# A minibinder against bacterial spermidine synthase

The target is a bacterial spermidine synthase, possibly just one domain of it.

Target sequence: MEAQMFNYHCWLGVTEPALLQPQCQRLLCSSGFTIINFTEHYFTPYGYTALWLLAESHAALHTFPEQQRSYLELSSCVESLYLRFRQQLLAEDSLRLLE

Starting binder: MDESEREFAYLLIKSMGIKDEEDKEIFFRLMELYFRVKEDLRKGRFEEAEKEIEEFERLANLLDERGAPEARDFAFDLLLILKSLLEYQKERAQ

Predicted complex (target, then binder):
């Protein structure tokens, strides 16, 4: 069976939600995703999570300030949007892609 | 789950301040199912993904019954995402 969904995750060197959330959302929109729903959580003792439900996909951002890194994931049912997001992410210096 | 996904799940448990060992195990299992659903959807295994989502929902309800509301709310947000991905994929397969 051919792949039906494209899964990606990476670690970012930035942990500030005020920087990360708008930049990740901008990349999602500029890649052609349509945001259906957005939910965020601020955790105690620390950490921030943003969850985007997209028309055909989802994205999630989780910060771990105690580890000085954040986890970003994308699952897309549309390959072209997935590839565009990956391309733009690699070129986005402000997010400091680690691996 | 690969090593990075496992590490992420572990860090998330810490971020939520989950202290009860049984609640930690339940949440870790939720994250295992979350990633398993996404892999099964990638491979077109819709029946497997559906069963895994059902178990995910059962464990999320278990967290609610155990009085872990922050973990429950997060789990239900993920559940919505998983159900939406499955529904979209099933519609595309028609």
């Amino acid at each position: 069976m051919e792949a039906q969904m494209f899964n990606y995750h990476c670690w970012l060197g930035v942990t500030e939600p005020a920087l990360l959330q708008p930049q990740c959302q901008r990349l999602l929109c500029s890649s052609g995703f349509t945001i259906i729903n957005f939910t965020e959580h601020y955790f105690t003792p620390y950490g921030y999570t943003a969850l985007w439900l997209l028309a055909e996909s989802h994205a999630a951002l989780h910060t771990f300030p105690e580890q000085q890194r954040s986890y970003l994931e994308l699952s897309s049912c549309v390959e072209s949007l997935y590839l565009r997001f990956r391309q733009q992410l690699l070129a986005e210096d402000s997010l400091r892609l680690l691996e | 789950m690969d090593e990075s996904e496992r590490e992420f799940a572990y860090l998330l448990i810490k971020s939520m301040g989950i202290k009860d060992e049984e609640d930690k195990e339940i949440f870790f299992r939720l994250m295992e199912l979350y990633f398993r659903v996404k892999e099964d959807l990638r491979k077109g295994r819709f029946e497997e993904a559906e069963k895994e989502i059902e178990e995910f929902e059962r464990l999320a309800n278990l967290l609610d019954e155990r009085g872990a509301p922050e973990a429950r709310d997060f789990a239900f947000d993920l559940l919505l995402i998983l159900k939406s991905l499955l529904e979209y994929q099933k519609e595309r397969a028609q």

Every structure and effect described here is computed, and none has been confirmed by experiment.

## Helices 1 and 2 against the target's strands

The first mutant is F8Y+K38E. In binder helix 1, Phe8 packs against the target's Trp11, His62, Phe64 and Tyr71. In helix 2, Lys38 forms a salt bridge with target Glu73, hydrogen-bonds to Ser75, lies against Met5 and Asn7, and makes a backbone hydrogen bond with Asn7. The pair is predicted to destabilize the complex. Tyr8 bonds to target His62 but leaves Trp11, while Glu38 bonds to His58 and Ser75 but sits near Glu73. Repulsion between the acids is plausible, though either substitution could be responsible.

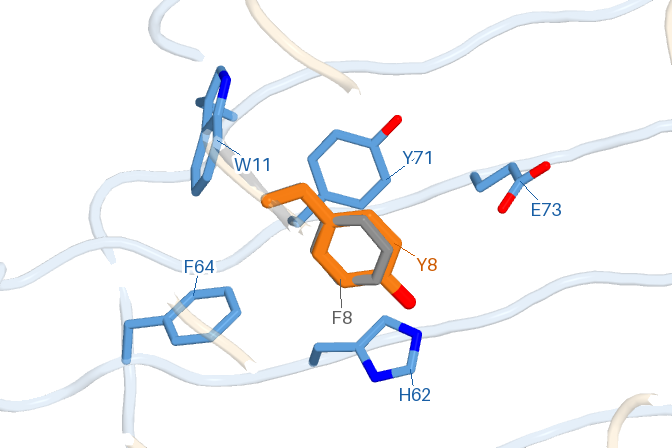
F8Y near target Trp11, His62, Phe64 and Tyr71, with the old side chain gray, the new one orange and target residues blue. In every panel, a dashed line is a polar contact in that particular model; the discussion ignores those that don't recur across predictions.

E5L+K38Y+R92E changes the same lysine, along with Glu5, which grazes the target's His9 and Tyr71, and Arg92 in helix 4, which bonds to the backbone of target Cys77. Strong destabilization is predicted. The mutant has no reliable modelled placement, so its contacts cannot be interpreted.

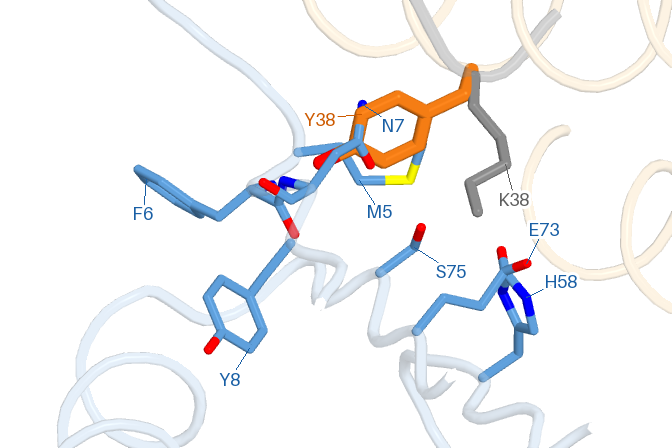
K38Y laid onto the parent's pose, near target Met5, Asn7, His58, Glu73 and Ser75.

K38Y alone replaces the lysine paired with target Glu73. It too is predicted to destabilize the complex greatly. Tyr38 packs on the target's Met5, His58 and Ser75 and bonds to His58, but both the salt bridge and the backbone bond to Asn7 disappear. A rigid ring may fit this site poorly.

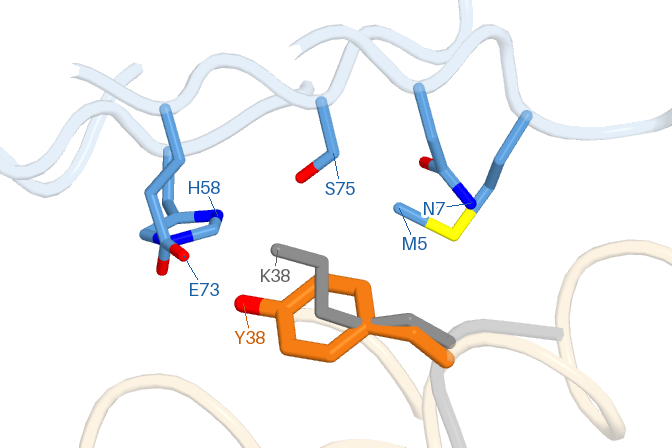
K38Y among target Met5, Asn7, His58, Glu73 and Ser75.

K38L puts an aliphatic side chain in that lysine's place. Predicted stability is essentially unchanged, so the starting design remains the parent sequence. Leu38 rests on target Met5 and His58 and keeps the backbone bond to Asn7. The salt bridge thus appears dispensable, which suggests that tyrosine's problem is its shape more than its lack of charge.

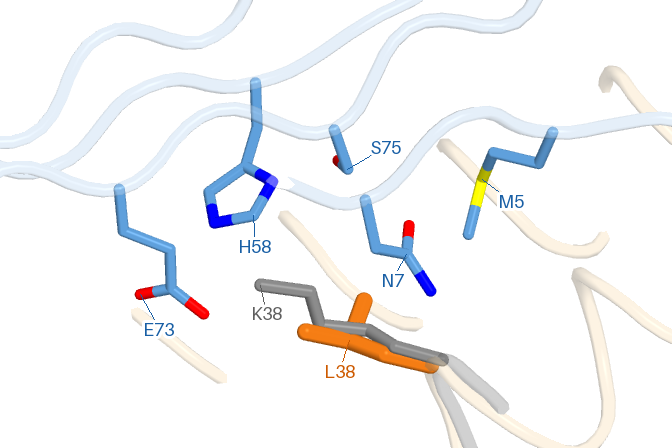
K38L beside target Met5, Asn7, His58, Glu73 and Ser75.

In L11K+D73L+R92Y, the binder gives up Leu11, which packs on target Trp11, Phe64 and Gln67, plus Asp73, which skims His41, and Arg92 with its bond to Cys77. The combination is predicted to destabilize the complex severely. Lys11 bonds to target Gln67 but loses Trp11 and approaches the positive Arg69. Leu73 remains peripheral, and Tyr92 finds no lasting partner. A charge on this aromatic patch is a likely cost, although it is not tested alone.

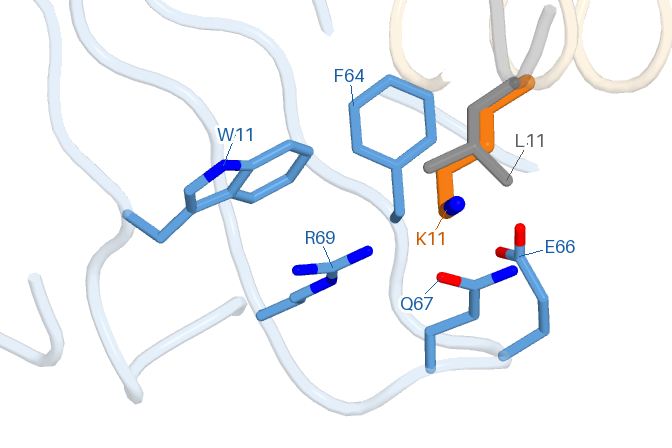
L11K near target Trp11, Phe64, Gln67 and Arg69.

## Helix 4 along the target's sheet

F35W+I81V+R92M alters Phe35, at the fringe of target Tyr71 and Glu73, Ile81, which lies on His58, and Arg92, bonded to Cys77. The prediction is a less stable complex. Trp35 stays marginal, Val81 still meets target His58, and Met92 only brushes Met1. A smaller side chain at 81 or the lost arginine bond could contribute, but the contacts single out no cause.

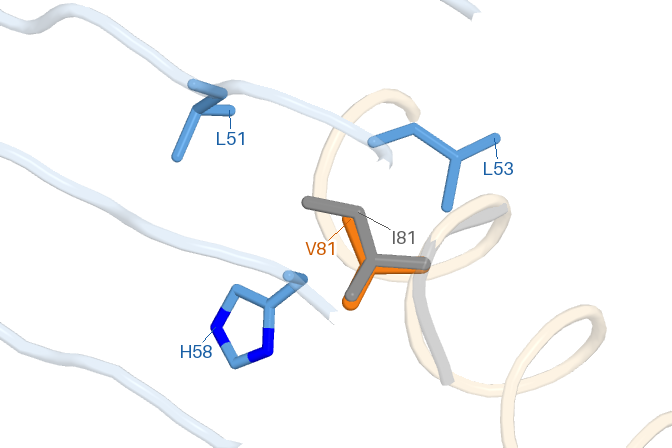
I81V beside target Leu51, Leu53 and His58.

F74S+R92Y replaces Phe74, which packs on the target's Thr49 and His62, and again removes Arg92. No appreciable change in stability is predicted. Ser74 hardly reaches target His41 and Phe43, and Tyr92 makes only glancing contact with Cys77. Unless the two effects cancel, neither original side chain is essential here.

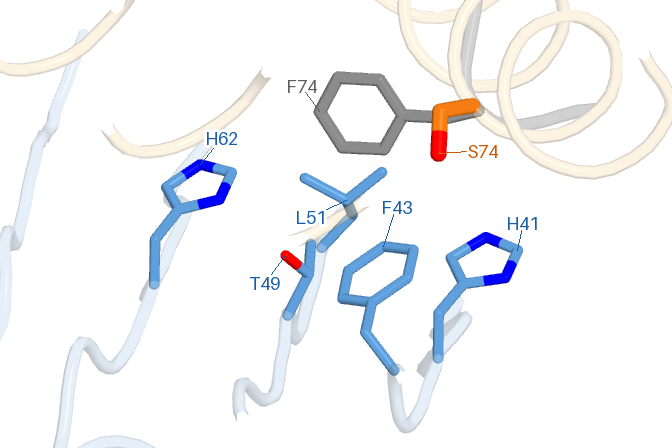
F74S near target His41, Phe43, Thr49 and His62.

D2Y+I81Q changes Asp2, a loop residue in faint contact with target His9, and Ile81, which covers His58. This mutant is predicted to destabilize the complex markedly. Tyr2 has no steady contact, while Gln81 packs on target Leu53 and His58 and bonds to the histidine. Elsewhere, binder Ser4, Lys38 and Ser84 lose their respective contacts with target Trp11, Met5 and Leu53. A polar amide may suit this largely nonpolar site poorly, though D2Y could share the blame.

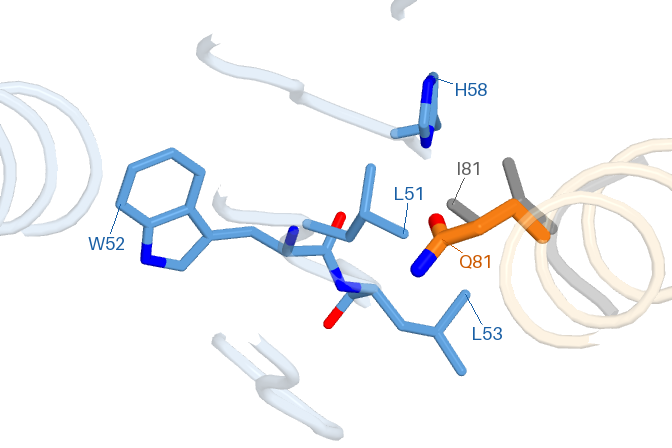
I81Q next to target Leu51, Leu53 and His58.

D77A trims an aspartate that hydrogen-bonds to the target's His41 and packs on Thr39 and Leu51. The complex is predicted to be destabilized. Ala77 scarcely reaches target Leu51, and binder Leu78 loses that residue too. The loss of both the bond and the packing probably explains the result.

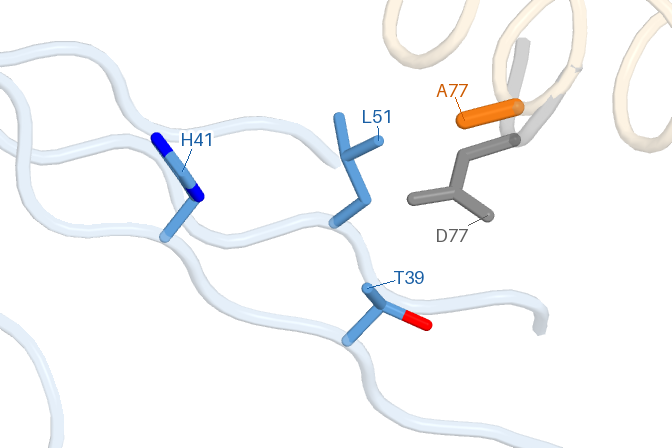
D77A with target Thr39, His41 and Leu51.

K14H+D77F puts a ring in place of that aspartate and also changes Lys14, which lightly touches target Pro45 and Tyr46. Destabilization is again predicted. His14 grazes target Glu66, and Phe77 packs on Asn37, Thr39 and Leu51 with no bond to His41. Taken with D77A, this suggests that bulk does not replace the polar contact, though K14H clouds the comparison.

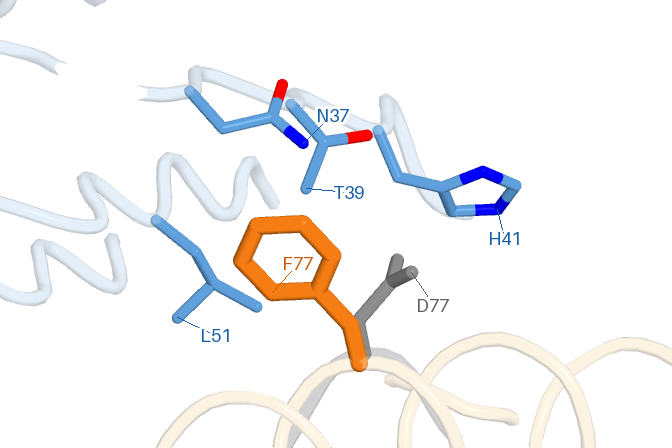
D77F against target Asn37, Thr39, His41 and Leu51.

## The edges of the interface

E70Q neutralizes a helix 4 glutamate resting on the target's Phe43. It is predicted to stabilize the complex, and this mutant becomes the parent sequence. Gln70 keeps Phe43, packs on target Thr44 and hydrogen-bonds to its backbone. Binder Phe74 also gains Phe43, while Asp77 loses its packing on Leu51. An amide can donate a hydrogen bond where a carboxylate cannot, and probably sits more comfortably beside an aromatic ring.

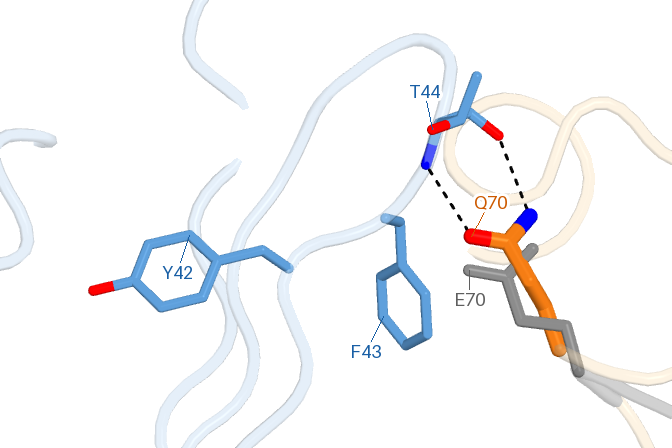
E70Q beside target Tyr42, Phe43 and Thr44.

R42Q changes a helix 2 arginine that lies on target Met5 in the new parent. The predicted effect is negligible, and the substitution is not kept. Gln42 retains Met5 and adds a hydrogen bond to target Asn7, which may merely replace a bond to water.

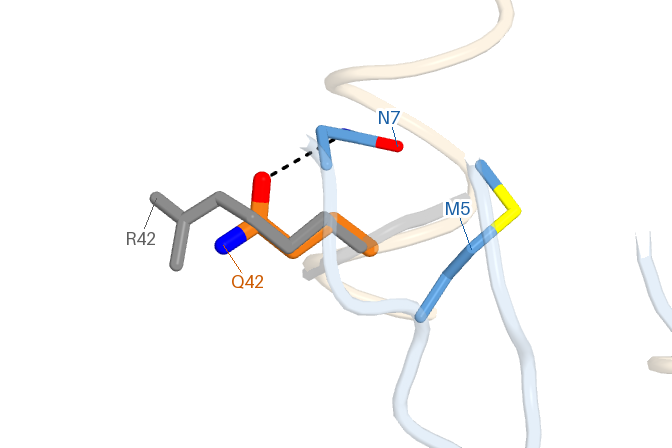
R42Q with target Met5 and Asn7.

E7I removes the helix 1 glutamate that forms a salt bridge with target Arg69. The complex is predicted to be about as stable as before, so Glu7 stays. Ile7 packs on target Trp11, and this nonpolar contact may offset the lost charge pair.

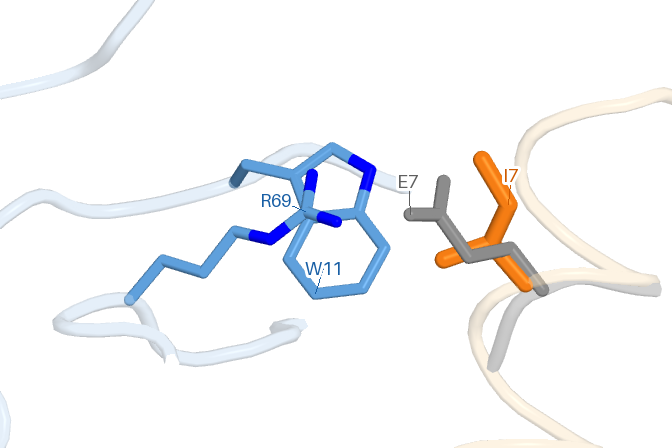
E7I near target Trp11 and Arg69.

F74L+Y88A shrinks two aromatics in helix 4: Phe74, now on target Phe43, Thr49 and His62, and Tyr88, on Glu56 and Cys77. Together they are predicted to stabilize the complex, and both pass into the parent sequence. Leu74 keeps only Phe43, and Ala88 only Glu56. Binder Arg92 now forms a salt bridge with target Glu56 and packs on Cys77, while Asp77 regains Leu51. Removing the tyrosine may make room for the arginine, but neither substitution is tested separately.

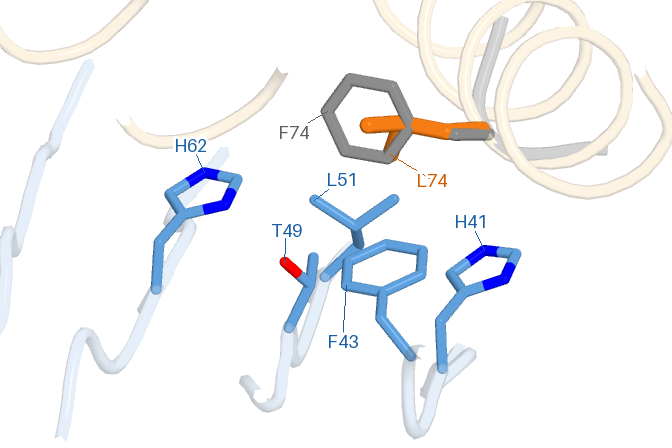
F74L near target Phe43, Thr49 and His62.

R42Q returns in this background, where Arg42 makes a backbone-to-backbone hydrogen bond with target Gln4. Once more, predicted stability hardly moves, and the parent keeps arginine. Gln42 meets target Met5 and bonds to Asn7 as before, apparently an even trade.

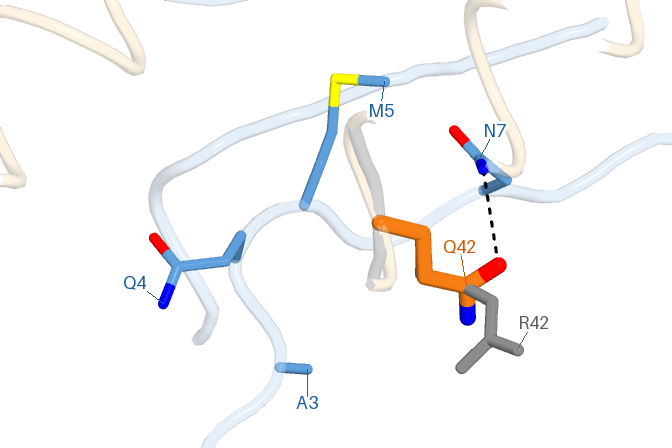
R42Q alongside target Gln4, Met5 and Asn7.

## Around the target's N-terminal segment

S4D+S84H+Q89M changes three contacting residues. Ser4 packs on target His9 and bonds to Trp11, Ser84 rests on Leu53, and Gln89 bonds to the Gln4 backbone while touching Gln4, Met5 and Cys77. The set is predicted to stabilize the complex and is carried forward. Asp4 bonds to and packs on both target His9 and Trp11. His84 keeps Leu53 and bonds to the backbones of Leu54 and Ser57. Met89 gives up its predecessor's hydrogen bond but spans target Ala3, Gln4, Met5 and Cys77. Each plausibly helps, and their shares are unknown.

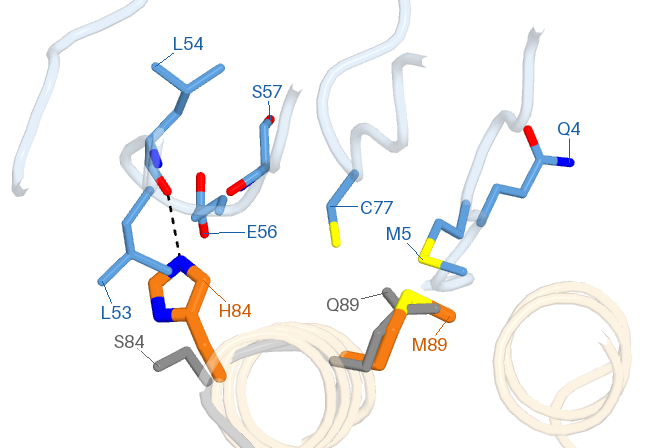
Q89M and S84H near target Gln4, Met5, Leu53, Leu54, Ser57 and Cys77.

D4E+D77L+L85F replaces the new Asp4, bonded to target His9 and Trp11, Asp77, bonded to His41, and Leu85, packed on Met5, Ser57 and His58. A large destabilization is predicted. Glu4 keeps both hydrogen bonds, Leu77 loses His41, and Phe85 extends to target Ser75, Ser76 and Cys77. Meanwhile, binder Tyr34, Lys38 and Leu41 lose their respective contacts with target His58, Asn7 and Met5. The larger ring may displace helix 2, adding to the likely cost at position 77.

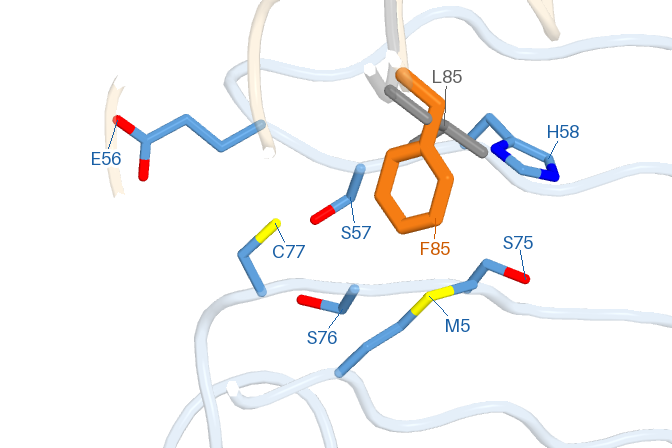
L85F among target Met5, Ser57, His58, Ser75 and Cys77.

K38D reverses the charge of the lysine that still pairs with target Glu73. This is predicted to destabilize the complex. Asp38 bonds to target Asn7 and Ser75 but lies close to Glu73, and binder Asp4 loses its bonds to His9 and Trp11. Since leucine is tolerated here, repulsion is a likelier cause than the missing salt bridge alone.

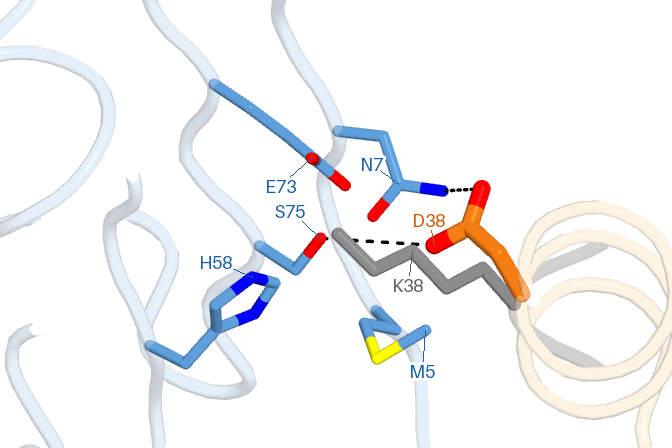
K38D near target Asn7, Glu73 and Ser75.

## The interface as a whole

The best design is S4D+E70Q+F74L+S84H+Y88A+Q89M. It has a confidently modelled interface and is predicted to form a far more stable complex than the starting binder.

Final binder: MDEDEREFAYLLIKSMGIKDEEDKEIFFRLMELYFRVKEDLRKGRFEEAEKEIEEFERLANLLDERGAPQARDLAFDLLLILKHLLEAMKERAQ

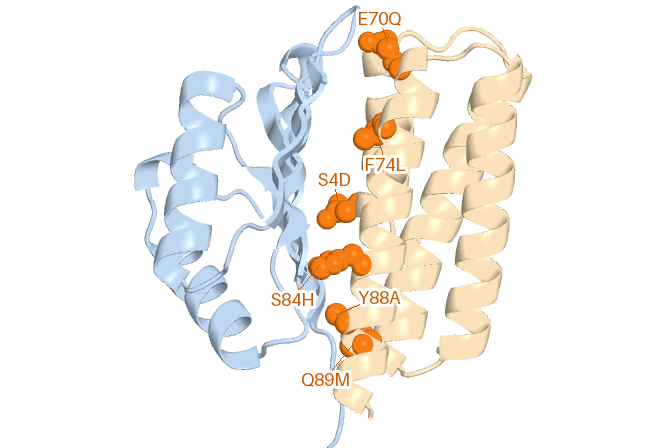
The final complex, with the target pale blue, the binder pale orange and the side chains that differ from the start as orange spheres.

The predictions favor a nonpolar core, with binder Phe8 and Leu11 on the target's aromatic patch around Phe64, and Ile81 and Leu85 over His58. The evidence for these comes from combined substitutions, which argue against charge at 11, a smaller or polar residue at 81 and a ring at 85.

Single substitutions give firmer guidance. Binder position 38 accepts lysine or leucine, while tyrosine and acids near target Glu73 are disfavored. Position 77 does best as aspartate bonded to target His41, and position 70 prefers a neutral amide that reaches the Thr44 backbone.

Also favored, as groups, are Leu74 with Ala88, which accompany a salt bridge from binder Arg92 to target Glu56, and Asp4 with His84 and Met89, which add hydrogen bonds and packing at the rim. Positions 7 and 42 tolerate the changes tried. Extra contacts alone are a poor guide: mutants that gain them while losing the bonds to target His41 or from the binder's backbone to Asn7 are predicted to be less stable.